Designing a minibinder against a HIT domain-containing protein

Our target is a HIT domain-containing protein from Pseudomonadota.

Its sequence is: MIRAVTIALLLAACAPQARLQALPAAVAGSYDLQNPFAKIIRGELPAAKVYEDEYVLAFMDHAPLTPGHVLVISKTSRARNLLEMSPRDLTRIMNVARRVARAQLVALAPDGIDGNRVEQNIGGAQSVFHLHVHVVPHRRGQWATVQKPTPLAERQAMAARLAAAMD

Our starting binder is: DEERRKEAAETYEQFRDRSNEYIILEYEYLTGSLSPEEREETKEKMDELKEQIEENIEQLEEFLQ

The two are predicted to dock like this:
Amino acid sequence: MIRAVTIALLLAACAPQARLQALPAAVAGSYDLQNPFAKIIRGELPAAKVYEDEYVLAFMDHAPLTPGHVLVISKTSRARNLLEMSPRDLTRIMNVARRVARAQLVALAPDGIDGNRVEQNIGGAQSVFHLHVHVVPHRRGQWATVQKPTPLAERQAMAARLAAAMD
Amino acid sequence: DEERRKEAAETYEQFRDRSNEYIILEYEYLTGSLSPEEREETKEKMDELKEQIEENIEQLEEFLQ
């Protein structure tokens, strides 16, 4: 797991440089229906859901960078990244991401959370090619984080805390 | 040059596919519902994939030199 995080970060660190000329597939390609998030949408993999409607699903990252790390995805778009998503679908996703970020600040303040990062990774920075917005809780002064694979039951407990704080 | 670009693209595709498989297995491993035999088999597969992913990274780094 730690090396898997390193893998993603290493490729991301190389993304803006000429070295990415050797990775054209990182941006090009087509949607793969067998990706983990497509499987979650179809119910083939379990997820700890924070929020769900007809268009959007928010669920706990299975290997959070910080406790409370949420992923927000479209259930109806096959966009792999920000470059491919329609403005309408992007608006739907970002409205939910905003609500998740607020819920994190409210629910996790007792845990010392005082901010969040909202980010979408593209190409070489991306492991699952189904657009997902990371909403990651932040504690001031904690810049180094490592993915921590987390049991489903623990993720479900956190999801319940965040869901109760959703507005 | 073209062959180098083709090899890098193939290596990246392997990296992506193996990474996705690792993630799927990890989701299953973290359910807590696998039998002891299933957990051991899944862990072995994850360890093998992790090693293969590390090899892919080394190959990709070679293409950048």

Every structure and outcome here is a computed prediction about the interface, not a measurement.

We begin with Leu30→Ser and Glu54→Asp in the binder. Here is the call: predicted binding is far down. Leu30, on the first helix, lies against the target's His62, Pro149, Thr150 and Pro151. Serine keeps the backbone hydrogen bond to target Leu152 and adds a bond to Arg155, but loses that packing. Position 54, on the second helix, makes no lasting contact, so the lost packing is the likelier cause.

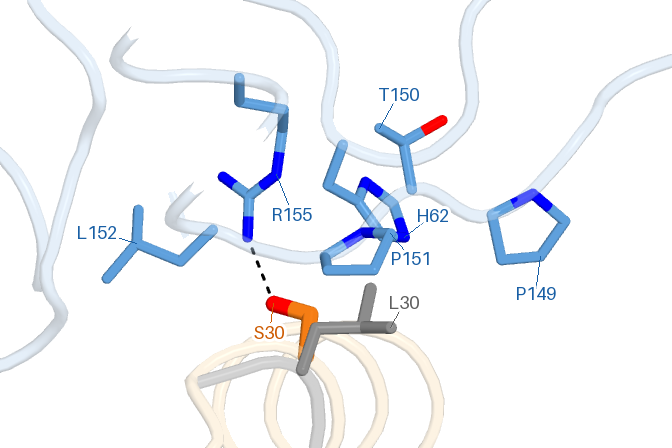
Leu30→Ser near target His62 and Pro149 to Leu152, with the old side chain gray, the new one orange and target residues blue. In every panel, a dashed line is a polar contact in that particular model; some don't hold up in repeat predictions, and the text doesn't count them.

Round two makes Asn20→Ile, Tyr22→Phe and Ile53→Pro. The predicted call: far worse. Of the original residues, only Asn20 steadily touches the target, at Pro36, and the variant cannot be placed reliably. Proline may disrupt the second helix, but we cannot separate the substitutions.

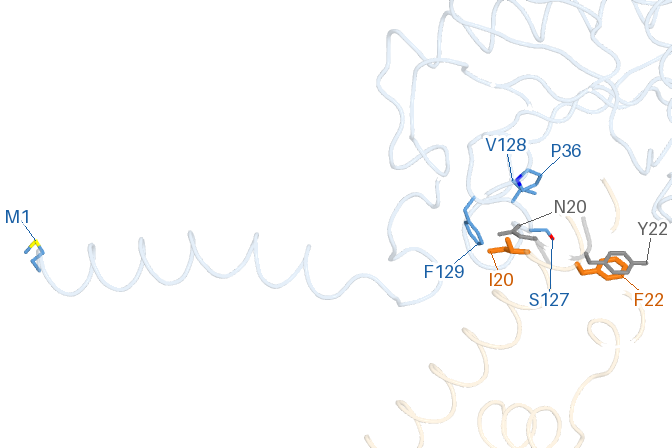
Asn20→Ile and Tyr22→Phe, with target Pro36, Ser127, Val128 and Phe129.

Round three builds Ala8→Gly, Ala9→His and Glu54→Gln into the incumbent, our best design so far and still the starting one. It is predicted to bind about as well. Ala9 only grazes target Ala25, and none of the new residues holds a contact. The binder shifts, bringing its Asn20 against target Asn35 and taking its Ile23 off target His62.

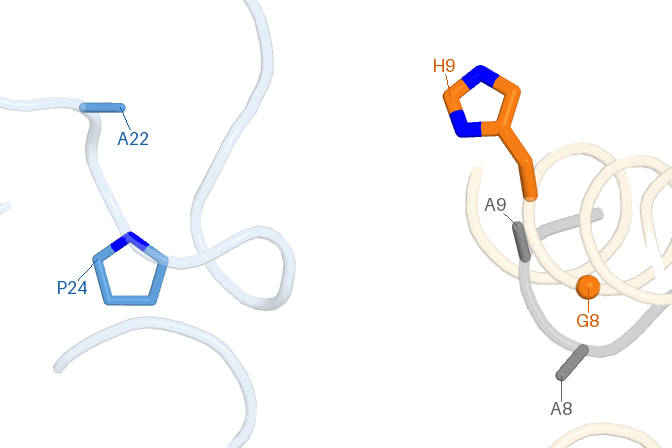
Ala9→His and Ala8→Gly, with target Ala22 and Pro24.

For Tyr27→Gln and Thr31→Met, in round four, predicted binding is sharply down. In the incumbent, Tyr27 rests against target Ile40, Leu45 and His62, and Thr31 against target Pro46. The variant has no dependable binding geometry. Taking an aromatic ring off that largely nonpolar patch is a plausible cause, though methionine may contribute.

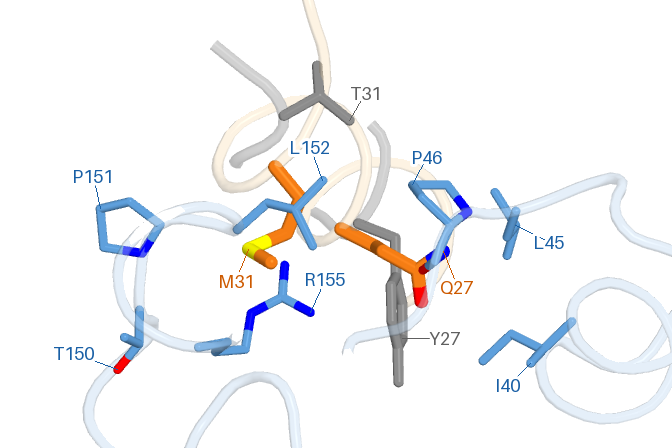
Tyr27→Gln and Thr31→Met laid onto the incumbent's pose, with target Ile40, Leu45 and Pro46.

Round five brings Ile23→Leu and Leu64→Val. The prediction: far worse. Ile23 sits against target Pro36 and His62, while Leu64 has no regular partner on the target. Leucine is as greasy as isoleucine but branches differently, so shape may matter at 23. With the variant's placement uncertain, the contacts cannot settle it.

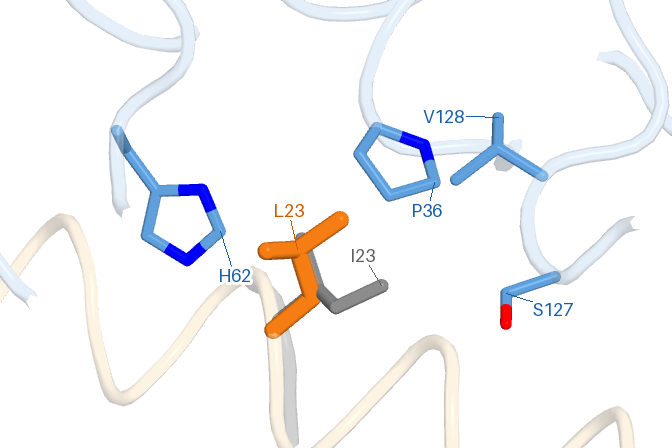
Ile23→Leu laid onto the incumbent's pose, with target Pro36, His62, Ser127 and Val128.

Round six puts Arg16→Tyr and Glu54→Tyr into the incumbent, giving a weaker predicted binder. Arg16 only brushes target Ser127, whereas tyrosine meets target Phe129 and hydrogen-bonds to the backbone of Gly123. Position 54 stays unengaged. The binder shifts and its Ile23 leaves target His62, but that also happens harmlessly in round three, so the contacts do not explain the decline.

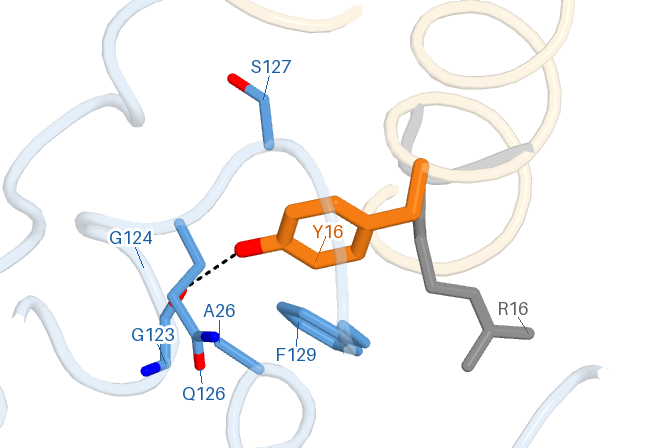
Arg16→Tyr, with target Gly123, Ser127 and Phe129.

Here is the call for round seven, Asn20→Gln and Thr31→Ser: predicted binding is up. Asn20 touches only target Pro36. Glutamine, a methylene longer, keeps that contact, reaches target Asn35 and hydrogen-bonds to Asp32. Ser31 merely skims target Pro46 and Leu152, and binder Ile23 trades target His62 for Ser127. The extra reach at 20 seems the likelier benefit, though it is not tested alone. Both substitutions pass into the new incumbent.

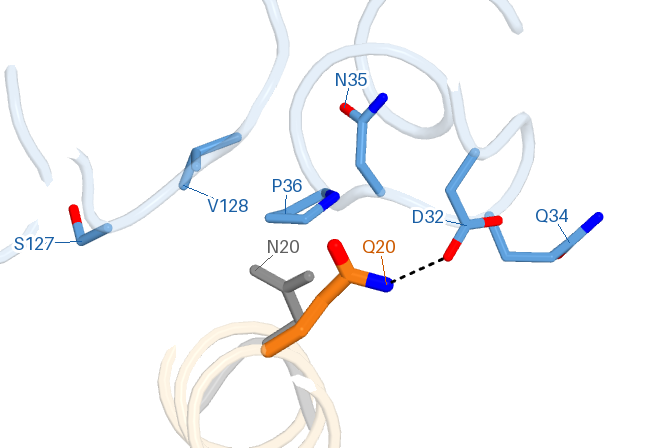
Asn20→Gln, with target Asp32, Asn35 and Pro36.

Round eight tries Glu13→Ser and Leu30→Phe. The computed call: worse. Phenylalanine covers the same target stretch as leucine, Pro149 to Pro151, and retains the backbone bond to Leu152. Position 13 has no stable contact either way. The contacts offer no explanation, but the larger ring evidently finds no new partner.

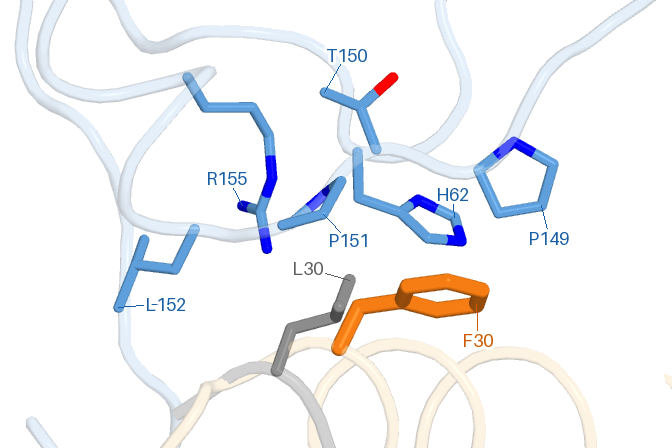
Leu30→Phe, with target Pro149, Thr150, Pro151 and Leu152.

Round nine builds Glu13→Asn, Arg16→Asn and Tyr27→Trp onto the incumbent. The variant is modelled as the weaker binder. Tryptophan keeps tyrosine's partners and adds target Phe37, Pro46 and Phe59, with a hydrogen bond to the Pro46 backbone. Asn16 still touches target Phe129 and removes a positive charge near target Arg80, while Asn13 stays out of contact. This all sounds favorable, so the contacts leave the loss unexplained.

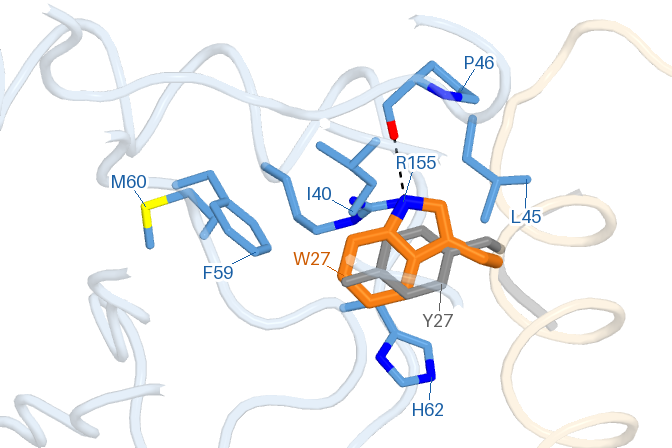
Tyr27→Trp, with target Ile40, Leu45, Pro46, Phe59 and His62.

For round ten, Glu13→Lys and Tyr27→Asn, expected binding is far down. No trustworthy complex emerges. Glu13 has no steady contact to lose, but small, polar asparagine is unlikely to replace the ring against target Ile40, Leu45 and His62. That echoes round four, again with a second substitution clouding the cause.

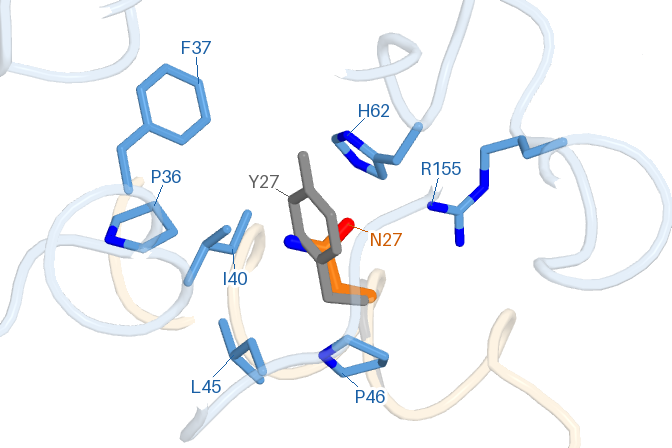
Tyr27→Asn laid onto the incumbent's pose, with target Ile40, Leu45 and His62.

Round eleven combines Ala8→Glu, Asp17→Phe and Ile57→Tyr. The predicted call: better. Glu8 reaches target Ala25, where alanine had no lasting contact, while positions 17 and 57 engage the target neither before nor after. The binder also shifts. Its Arg16 now hydrogen-bonds to the backbone of target Ala28, and its Gln20 gives up the bond to target Asp32 for one to the Phe129 backbone, and settles against Val128. The gain may come from this reseating, which we cannot assign to any single substitution. All three are carried forward.

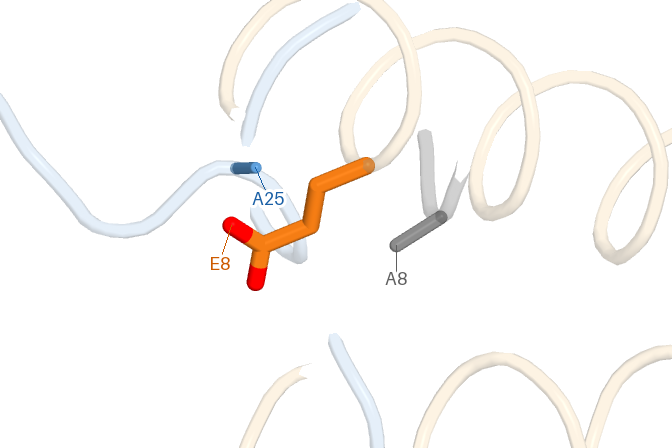
Ala8→Glu, with target Ala25.

Round twelve takes this new incumbent and makes Gln20→Asn, Leu30→Ala and Glu40→Lys. The result is a much weaker predicted binder. Asn20 retains only target Pro36, losing Asn35, Val128 and Phe129. Ala30 keeps its backbone bond but no longer covers target Pro149 to Pro151, and binder Ile23 slips off target His62 and Ser127. Binder position 40 stays uninvolved, so the shortened side chains probably account for the loss.

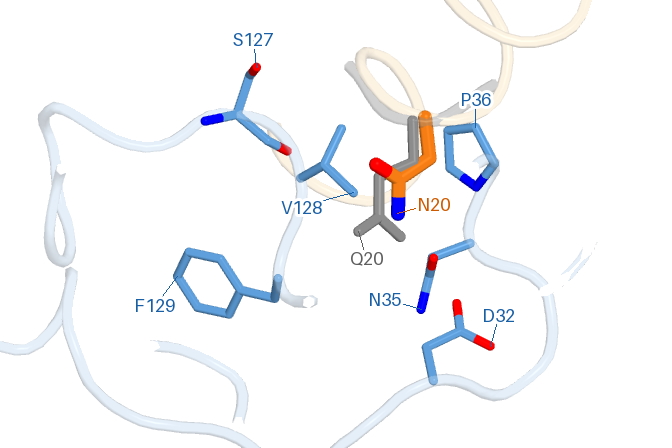
Gln20→Asn, with target Asn35, Pro36, Val128 and Phe129.

Round thirteen has Gln20→Asn, Ile23→Asp and Tyr27→Trp. Here is the call: computed binding is steeply down. Tryptophan again spreads widely, but Asn20 loses target Val128 and Phe129. Asp23 keeps only target Pro36, where isoleucine also met His62, Ser127 and Val128. A carboxylate is costly to pull out of water, so it probably suits this spot poorly.

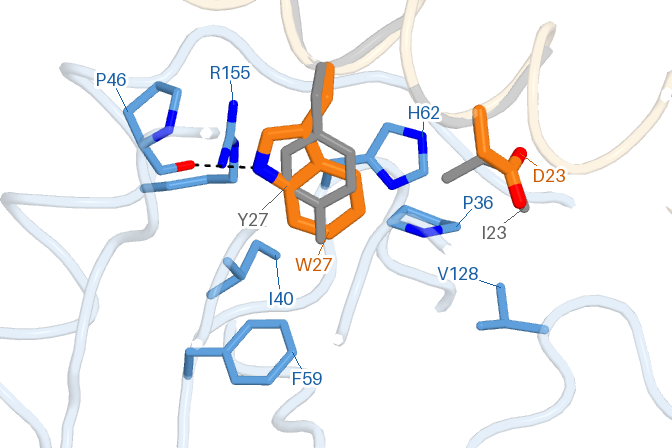
Tyr27→Trp and Ile23→Asp, with target Pro36, Ile40, Phe59, His62 and Val128.

Round fourteen pairs Glu26→Ser with Tyr27→Trp. The prediction: far worse. Glu26 hydrogen-bonds to target His62 and lies against both it and Pro149, and the variant finds no convincing placement. Since other Trp27 variants do find one, suspicion falls on serine being too short to do glutamate's job.

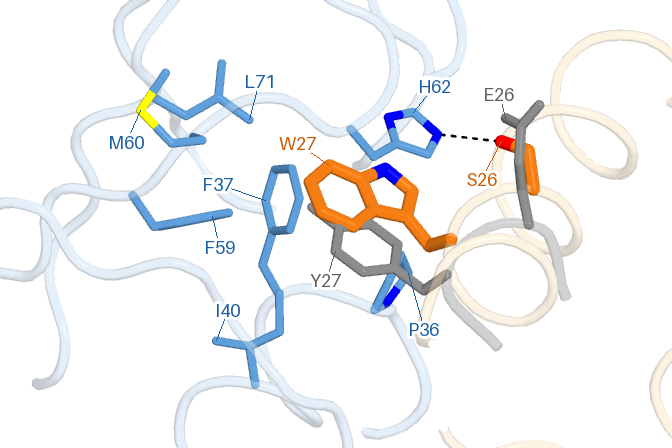
Tyr27→Trp and Glu26→Ser, with target Phe37, Ile40, Phe59 and His62.

Round fifteen builds Arg16→Asn, Ile23→Gln and Leu30→Ser into the incumbent. This is predicted to be a far weaker binder, with no reliable complex to inspect. The substitutions put at risk Arg16's bond to target Ala28, Ile23's packing around target Pro36, and Leu30's packing along target Pro149 to Pro151. Swapping nonpolar side chains for polar ones is a likely contributor.

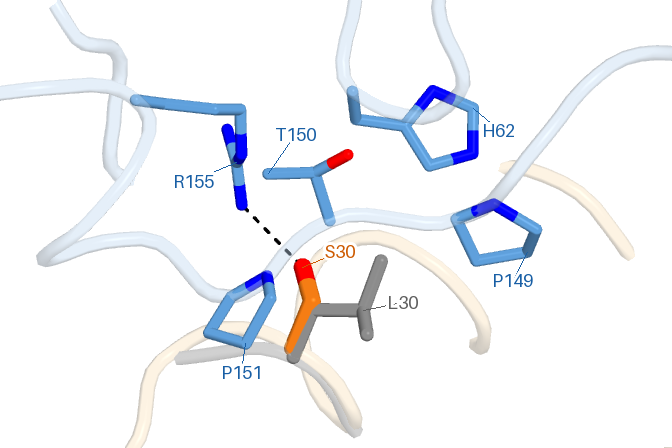
Leu30→Ser, with target His62, Pro149, Thr150, Pro151 and Arg155.

For Gln20→Val, Glu26→Trp and Leu30→His, in round sixteen, modelled binding is far down. Valine cannot make glutamine's side-chain bond to target Phe129, tryptophan removes the carboxylate beside target His62, and histidine brings polarity to target Pro149 and Pro151. Any of these could matter, and the variant's position is too uncertain to tell.

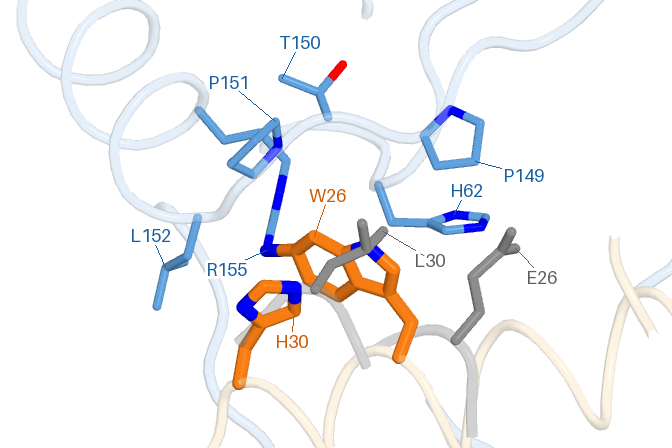
Glu26→Trp and Leu30→His, with target His62, Pro149, Thr150 and Pro151.

The best design overall is therefore the one from round eleven. It carries Ala8→Glu, Asp17→Phe, Asn20→Gln, Thr31→Ser and Ile57→Tyr, its interface is confidently modelled, and it is predicted to bind far better than the start.

Its sequence is: DEERRKEEAETYEQFRFRSQEYIILEYEYLSGSLSPEEREETKEKMDELKEQIEENYEQLEEFLQ

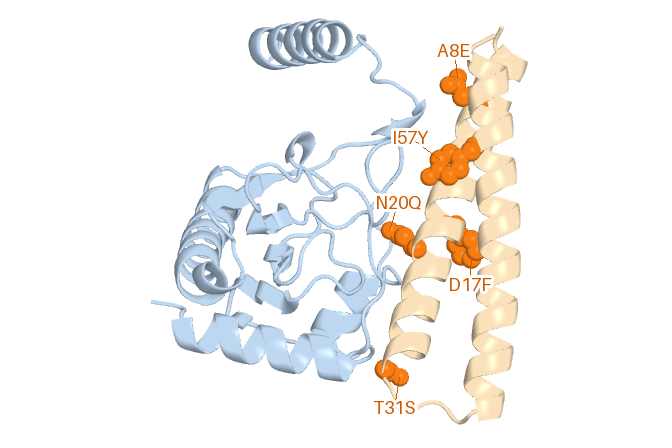
The whole final complex, with the target pale blue, the binder pale orange and side chains that differ from the start as orange spheres.

So what does this target want? The predictions favor an interface carried by the binder's first helix, centered on positions 20, 23, 26, 27 and 30. At 20 they favor glutamine, long enough to lie along target Asn35, Pro36 and Val128 and bond to the Phe129 backbone. At 23 they favor nonpolar isoleucine, and at 26 a glutamate that bonds to target His62. Position 27 does best with tyrosine against target Ile40, Leu45 and His62, and position 30 with leucine along target Pro149 to Pro151. Around this center, the binder's Glu8, Tyr12, Arg16, Ile24 and Glu28 add supporting contacts.

The predictions disfavor variants that shorten 20, 26 or 30, put small polar groups at 23, 27 or 30, or place proline in the second helix. Extra bulk is no sure remedy, since every variant carrying Tyr16, Trp27 or Phe30 falls behind, even when it gains contacts. Because the substitutions always come in groups, each preference is an inference, but together they favor preserving the nonpolar center and extending polar reach beside it.